User: Which surface does this nanobody cover on its target, an RNA methyltransferase from Desertihabitans?

Target, possibly a single domain: MEELEDRVRATLAGHEDVREVRMFGYRCFMVGEKLRVGVGGAGGLLVRTGPERYQEALGWPGARPALMKDRPMPGWVDVDAATLGTVEALRRWVGLSLEQ

Starting nanobody: EVQLQASGGGLVQAGGSLRLSCAASGRTSSIYVVAWFRQAPGKEREFVTAIKWSDGETSYTDSVKGRFTISRDNAKNTVYLEMNSLKPEDTAVYYCATLERGFIAPVLESEYYDYWGQGTQVTVSS

Here is the predicted structure of the unmutated complex.
């Protein structure tokens, strides 16, 4: 079975400036020297939404505020792995991260 | 306030090695991460590697993994970057920087870093 990291990599294959960084339990995917999405050890997805689409993204299935020491980080959401099973769901989240 | 002194750059042939140093002074107890960034002419400053101040956990961008090693000398409040198997594409000004906040997204992006050392030039000839 294809792991979420491999699926994200495949989703980003059309971008020429993708850089990957292993960061403290995350596999981070950078485009334009900005972190777009990160795959956590538990299989969930950290997603950059930016300030303009943060509230909208929080309404999408599986989204929760990304937390720093129990405080939300506006512009970032955590997405439950259980909601990322389809190509369409993953593309929607990755696409959102790239608009920023 | 933290002050950073970076040193150790130079000119080296491809395949060679250099060691960079970043000495921290001031209020170092608040540091979460020390990182190295680099900037080649005409390019954006990019993340290279980082070390967590408290426990020494490290991170590397994939293009340097296996060739570069970041470490910390606790007694000297100094971070080192050992660069081996250097390539012409490693040519850049290298900057060390410190971050006080504990979230992974800011670690990767230069704009979130609180204090910066002066750059040290690394030039790798073919």
């Amino acid at each position: 079975m294809e792991e979420l990291e491999d699926r994200v990599r495949a989703t980003l294959a059309g971008h020429e400036d993708v850089r990957e960084v292993r960061m403290f339990g995350y596999r981070c995917f950078m485009v334009g020297e900005k972190l777009r999405v990160g795959v956590g050890g538990a299989g969930g997805l950290l997603v950059r939404t930016g300030p303009e689409r943060y509230q909208e993204a929080l309404g999408w299935p599986g989204a929760r505020p990304a937390l720093m020491k129990d405080r939300p980080m506006p512009g970032w959401v955590d997405v439950d792995a259980a909601t990322l099973g389809t190509v369409e769901a993953l593309r929607r989240w990755v696409g959102l991260s790239l608009e920023q | 306030e933290v002050q950073l002194q970076a040193s150790g750059g130079g000119l080296v042939q491809a395949g060679g090695s250099l060691r960079l140093s970043c000495a921290a002074s001031g209020r170092t107890s608040s540091i979460y991460v020390v990182a190295w960034f680099r900037q080649a002419p005409g390019k954006e400053r990019e993340f290279v590697t980082a070390i967590k101040w408290s426990d020494g956990e490290t991170s590397y961008t994939d293009s340097v993994k296996g060739r570069f090693t970041i470490s910390r000398d606790n007694a000297k409040n100094t971070v080192y970057l050992e660069m081996n198997s250097l390539k012409p594409e490693d040519t850049a000004v290298y900057y060390c920087a410190t971050l006080e906040r504990g979230f992974i997204a800011p670690v990767l992006e230069s704009e979130y870093y609180d204090y910066w050392g002066q750059g040290t030039q690394v030039t790798v000839s073919s």

Expert: It covers several strands and adjoining loops, where hydrophobic target residues such as Met23, Phe24, Met73 and Trp76 lie alongside charged ones such as Arg19 and Arg48. All structures and outcomes here are computed, not measured. Numbering runs sequentially along each chain, without an antibody scheme. Each design is compared with the parent, meaning the best so far.

User: What does Gly102Arg do in the binder's CDR3?

Expert: By the model, this design is more likely to bind, and it becomes the parent. Glycine grazes target Met68, and arginine only grazes Met68 and Lys69, so the contacts leave the gain unexplained.

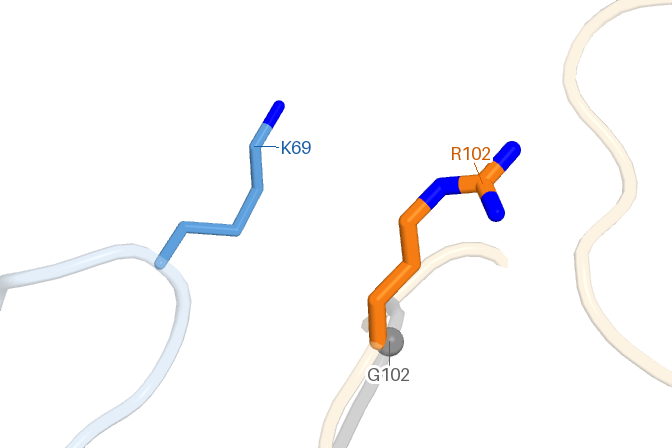
Gly102Arg near target Lys69, with the old residue gray, the new one orange and the target blue. Dashes in these pictures mark polar contacts in a single prediction; the discussion ignores those that don't recur across predictions.

User: What about Phe103Thr with Ala105Met, also in CDR3?

Expert: Binding is predicted to be less likely. Phe103 lies against target Leu46, Ala66, Leu67, Met68, Met73 and Trp76, whereas threonine just brushes the methionines. Met105 adds target Leu46 and Met73 to alanine's contact with Trp76, apparently without making up for the ring.

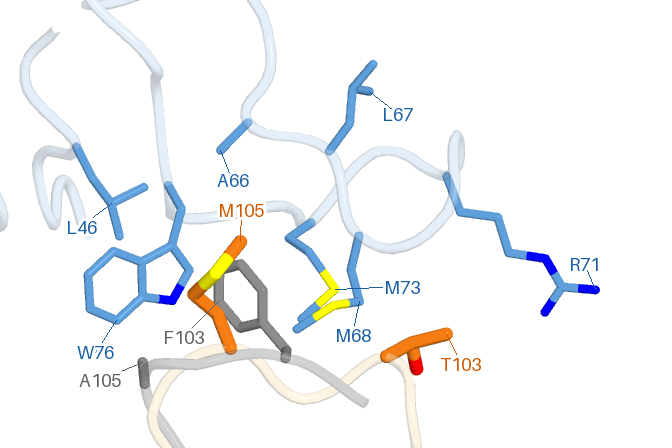
Phe103Thr and Ala105Met near target Met68, Met73 and Trp76, with the old binder laid onto the new pose.

User: And Pro106Phe with Tyr113Gln, further along that loop?

Expert: The model finds this design far more likely to bind, and both replacements carry forward. Phenylalanine rests against target Met73, which proline hardly reaches, while neither residue at 113 keeps a target contact. Better hydrophobic packing is a plausible cause, but neither replacement is tested alone.

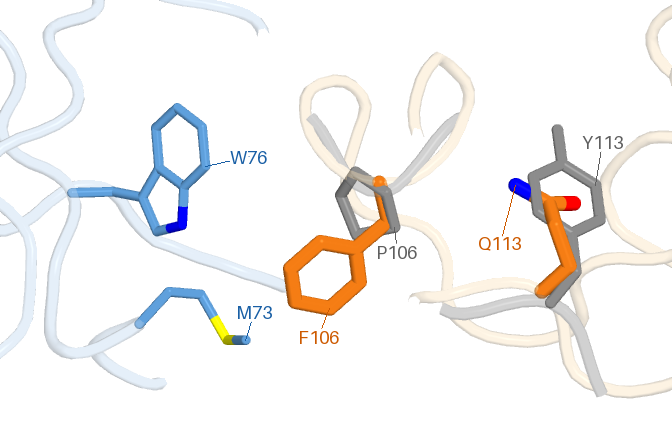
Pro106Phe and Tyr113Gln, with target Met73 and Trp76.

User: How does Glu109Gln in CDR3 fare?

Expert: It is about as likely to bind, by the model, so Glu109 stays. Glutamine keeps the contact with target Lys34 and the hydrogen bond to Leu35's backbone, while the salt bridge to target Arg48 becomes a hydrogen bond. The charge itself seems dispensable.

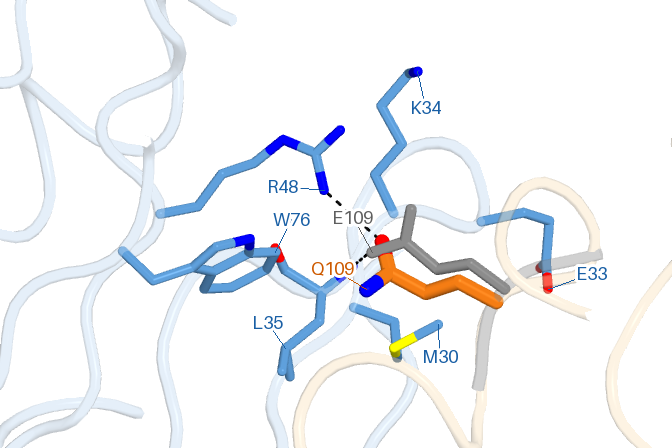
Glu109Gln beside target Lys34, Leu35 and Arg48.

User: What happens with Val33Leu in CDR1 and Ile104Lys in CDR3?

Expert: Predicted binding becomes far less likely, and the nanobody cannot be placed reliably. In the parent, Val33 touches target Phe24, and Ile104 meets target Met23, Phe24 and Tyr26. Burying a charge there could be costly, though the larger leucine may also interfere.

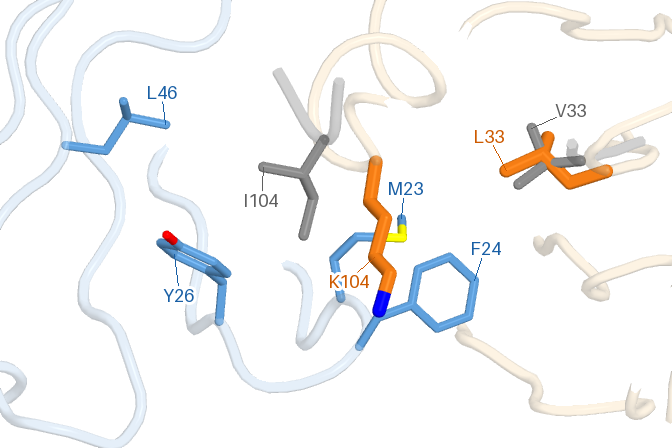
Ile104Lys and Val33Leu, with target Met23, Phe24, Tyr26 and Leu46.

User: And reversing a CDR3 charge with Arg101Glu?

Expert: The modelled chance of binding hardly moves, and the parent stands. Both side chains touch target Met68. Glutamate adds a salt bridge to target Arg71, but binder Phe103 and Ile104 lose some packing, perhaps offsetting it.

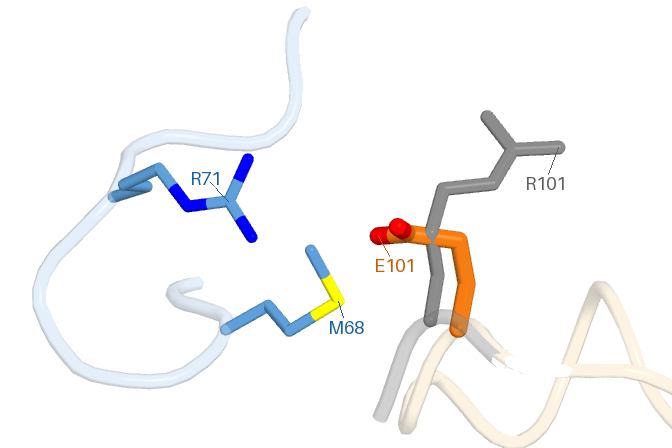
Arg101Glu beside target Met68 and Arg71.

User: What do Lys52Arg and Ser59Leu do in CDR2?

Expert: Together they make binding far less likely in the model. Arginine loses lysine's contact with target Phe24. Leucine still touches Phe24 but gives up serine's contact with target Met23 and its hydrogen bond to the Arg22 backbone. Either replacement could be responsible.

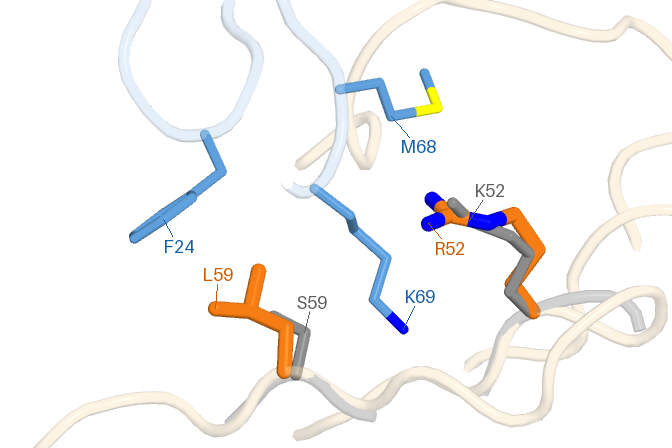
Ser59Leu and Lys52Arg with target Phe24, Met68 and Lys69, the old binder overlaid on the new pose.

User: What about Leu99Val in CDR3?

Expert: This design is more likely to bind, by the model, and becomes the parent. Neither side chain holds a target contact, so the effect is probably indirect. Among other shifts, binder Ile104 trades target Phe24 for Leu35 and Leu46, suggesting that the loop settles differently.

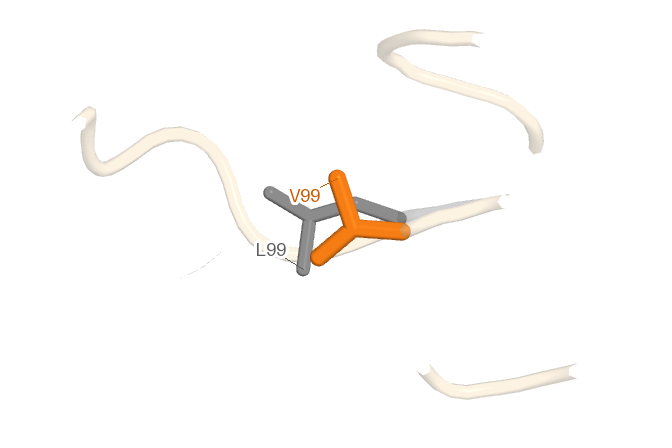
Leu99Val, with no target residue close enough to draw.

User: And Phe103Val with Ile104Pro?

Expert: The model makes this pair far less likely to bind. Valine keeps target Met68 and Met73 but loses Ala66 and Trp76. Proline keeps target Tyr26 and gains Phe24, but loses Met23, Leu35 and Leu46. The smaller side chains probably underfill this hydrophobic surface.

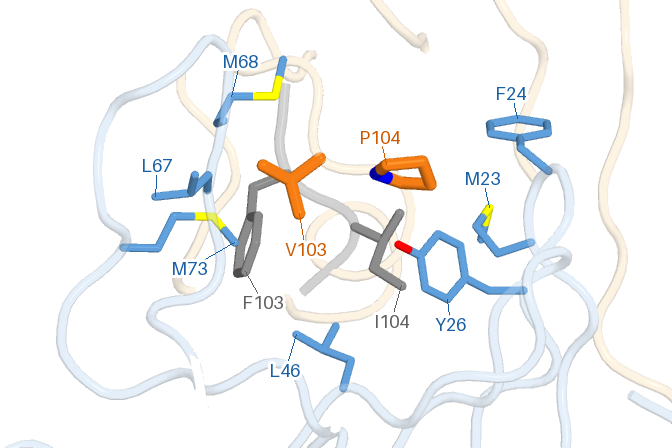
Phe103Val and Ile104Pro near target Phe24, Tyr26, Met68 and Met73.

User: How about Phe103Leu with Val107Leu, both in CDR3?

Expert: Binding is again predicted to be far less likely. Leu103 loses target Ala66 and Trp76, while Leu107 keeps target Met23 and adds Phe24. Hydrophobicity alone may not suffice at 103, although extra bulk at 107 could also hurt.

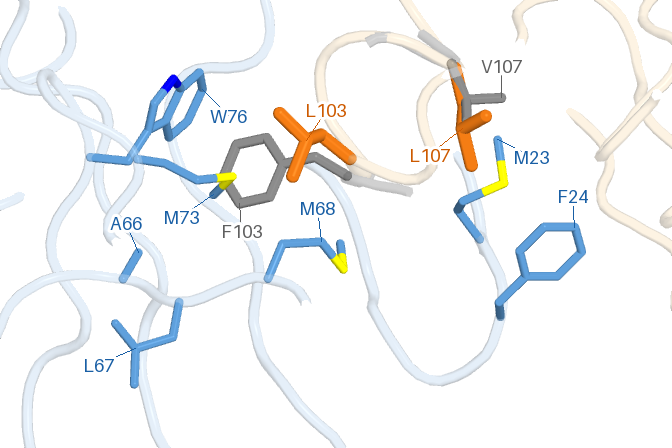
Phe103Leu and Val107Leu near target Met23, Phe24, Ala66 and Trp76.

User: What comes of Arg102Lys with Phe103His?

Expert: The predicted likelihood of binding is about level, so neither is kept. Lysine sits near the like charge of target Lys69, which arginine grazes. Histidine keeps target Met68 and Met73, exchanging Ala66 and Trp76 for Leu46. A flat ring may therefore matter more at 103 than reaching Trp76.

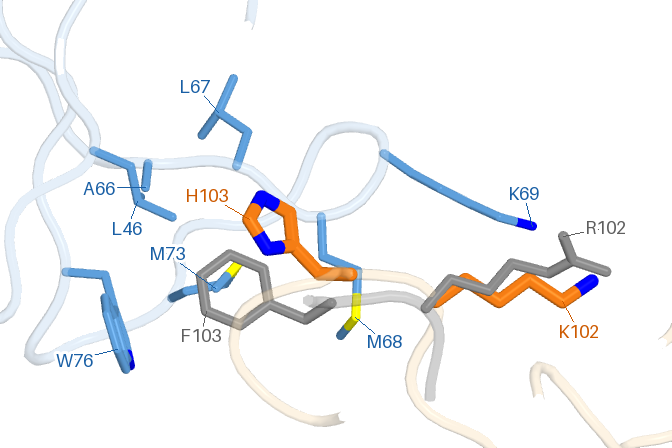
Phe103His and Arg102Lys near target Leu46, Met68, Lys69 and Met73.

User: And Arg102His alone?

Expert: By the model, it is about as likely to bind as the parent, which stays. Histidine leans on target Lys69 where arginine only skims it, with no evident benefit.

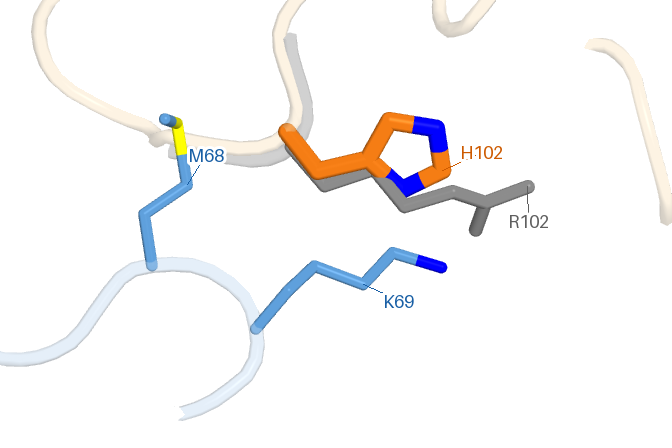
Arg102His beside target Met68 and Lys69.

User: What about Val33Glu with Tyr112Leu in CDR3?

Expert: The design is far less likely to bind, by the model, and no dependable arrangement emerges. The parent's Val33 touches target Phe24, while its Tyr112 hardly reaches target Arg48. A carboxylate may suit Phe24 poorly, but the two effects cannot be separated.

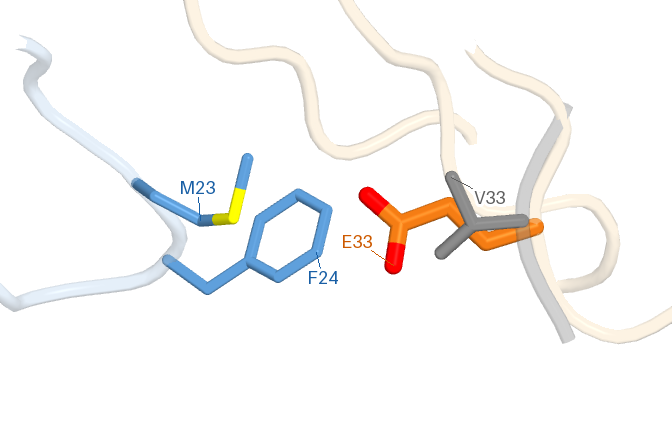
Val33Glu near target Met23 and Phe24, with the variant laid onto the earlier design's pose.

User: How do Arg102Trp and Leu108Phe fare in CDR3?

Expert: They leave predicted binding far less likely. Tryptophan presses on target Lys69, which arginine only brushes. Phe108 keeps leucine's contacts with target Val21, Cys28, Met30 and Leu35 but loses Met23, and binder Asp62 loses its backbone hydrogen bond to target Glu20. Added bulk may shift the nanobody.

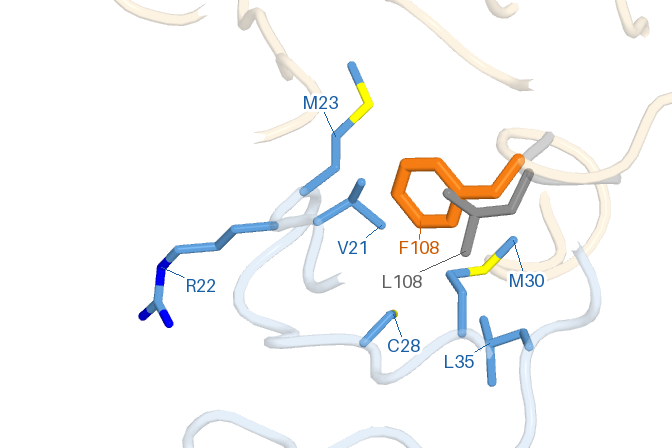
Leu108Phe among target Val21, Met23, Cys28, Met30 and Leu35.

User: What does Arg101Ser do?

Expert: The model sees little change in the chance of binding, and Arg101 remains. Serine gives up most of the contact with target Met68, while binder Tyr60 gains a backbone hydrogen bond to target Arg22. A long side chain seems unnecessary here.

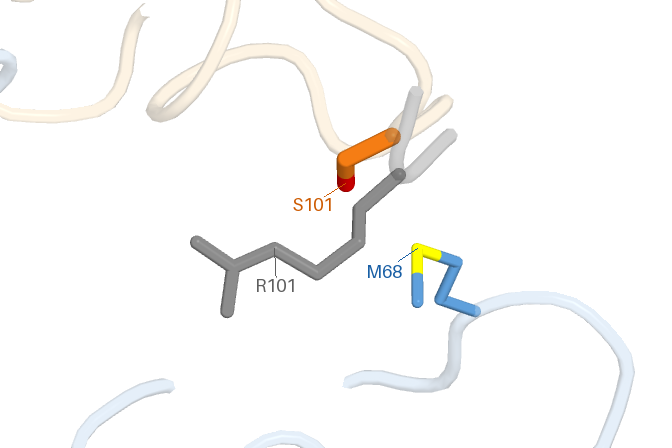
Arg101Ser beside target Met68.

User: And Glu100Leu with Arg102Gly, in the same stretch?

Expert: Binding is about equally likely in the model, so the parent holds. Neither residue at 100 engages the target steadily, and glycine grazes target Met68 without reaching Lys69. The contacts do not explain why undoing the earlier replacement costs nothing evident here.

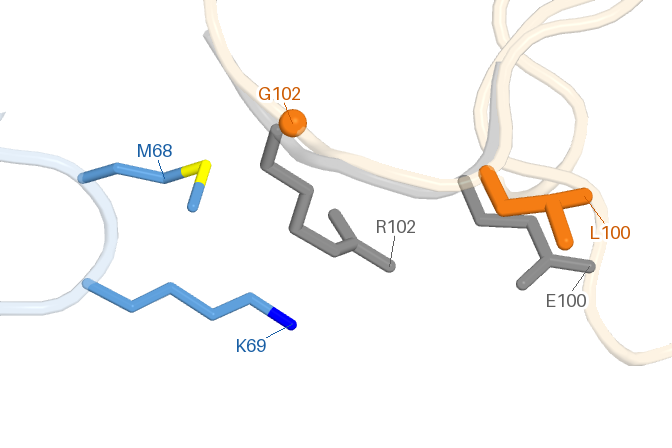
Arg102Gly and Glu100Leu, with target Met68 and Lys69.

User: What about Ile104Leu with Glu109Tyr?

Expert: This design is predicted to be far less likely to bind. Leucine keeps target Met23 and Tyr26 but swaps Leu35 and Leu46 for Cys28. Tyrosine adds packing against target Leu35 and Trp76 and turns the Arg48 salt bridge into a hydrogen bond. Since glutamine tolerates losing that bridge, shape or bulk at either position is the likelier cause.

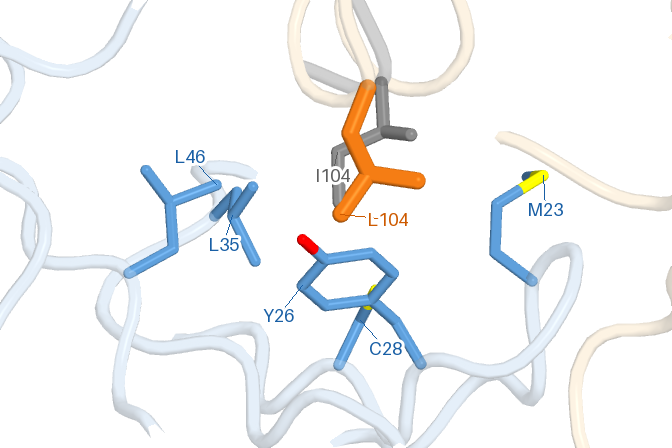
Ile104Leu among target Met23, Tyr26, Cys28, Leu35 and Leu46.

User: How does Lys52Ile fare?

Expert: It is less likely to bind, by the model. Both side chains lie against target Phe24, so the contacts offer no explanation.

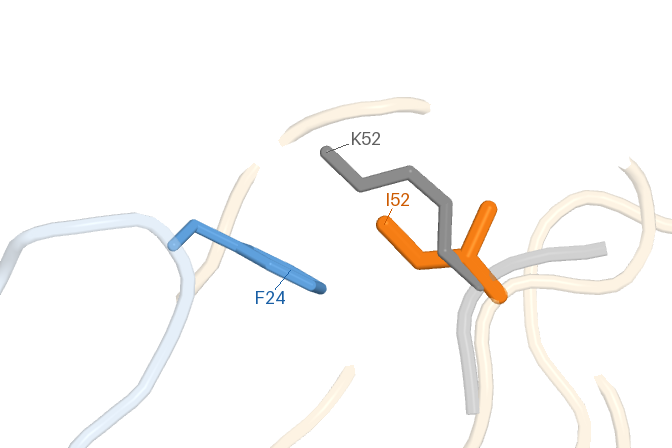
Lys52Ile beside target Phe24.

User: And Glu57Met in CDR2 with Glu109Trp?

Expert: The model finds binding far less likely and yields no trustworthy placement. In the parent, Glu57 touches target Phe24, and Glu109 bonds to target Leu35 and Arg48. Tryptophan may be too large there, though methionine could contribute.

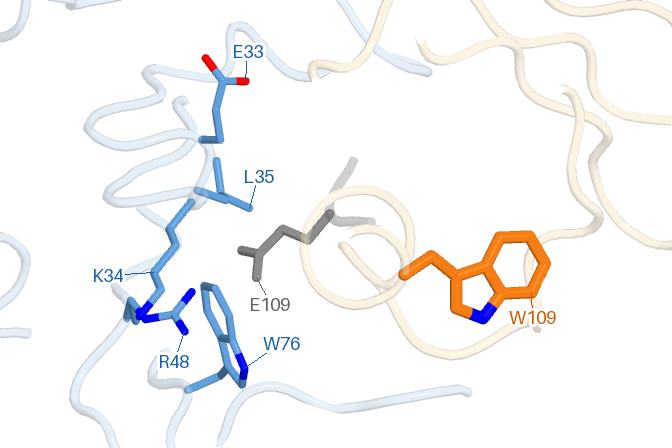
Glu109Trp near target Lys34, Leu35 and Arg48, with the variant overlaid on the earlier design's pose.

User: Which design is best overall?

Expert: The one carrying Leu99Val, Gly102Arg, Pro106Phe and Tyr113Gln. It is predicted to be far more likely to bind than the start, with a confidently modelled interface.

Its sequence: EVQLQASGGGLVQAGGSLRLSCAASGRTSSIYVVAWFRQAPGKEREFVTAIKWSDGETSYTDSVKGRFTISRDNAKNTVYLEMNSLKPEDTAVYYCATVERRFIAFVLESEYQDYWGQGTQVTVSS

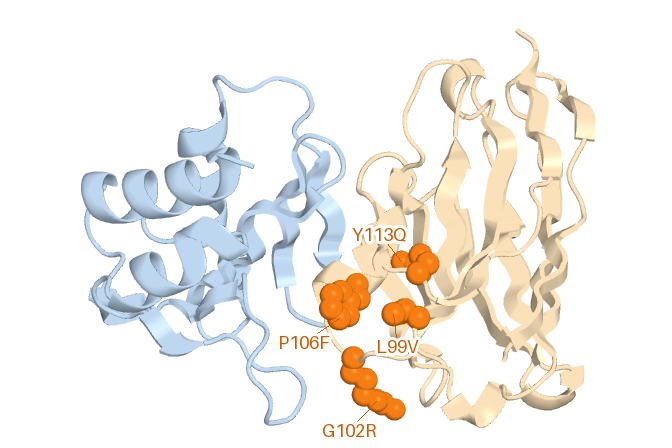
The final complex, with the target pale blue, the binder pale orange and side chains that differ from the start as orange spheres.

User: So what does this target want from a binder?

Expert: The predictions favor a hydrophobic CDR3: a flat ring at 103 against target Met68 and Met73, phenylalanine at 106 on Met73, and isoleucine at 104 and leucine at 108 over target Met23 and Leu35. Valine at 99 seems to help indirectly, and glutamate or glutamine at 109 suits target Arg48. Elsewhere, the best design keeps Val33 and Lys52 on target Phe24, Ser59 bonded to target Arg22, and framework salt bridges from Glu46 and Asp62 to target Arg19 and Arg27.

Binder positions 101 and 102 accept several side chains. The predictions disfavor isoleucine at 52 and, less certainly because the evidence comes from paired replacements, losing the ring at 103, charge at 33 or 104, and large aromatics at 108 or 109.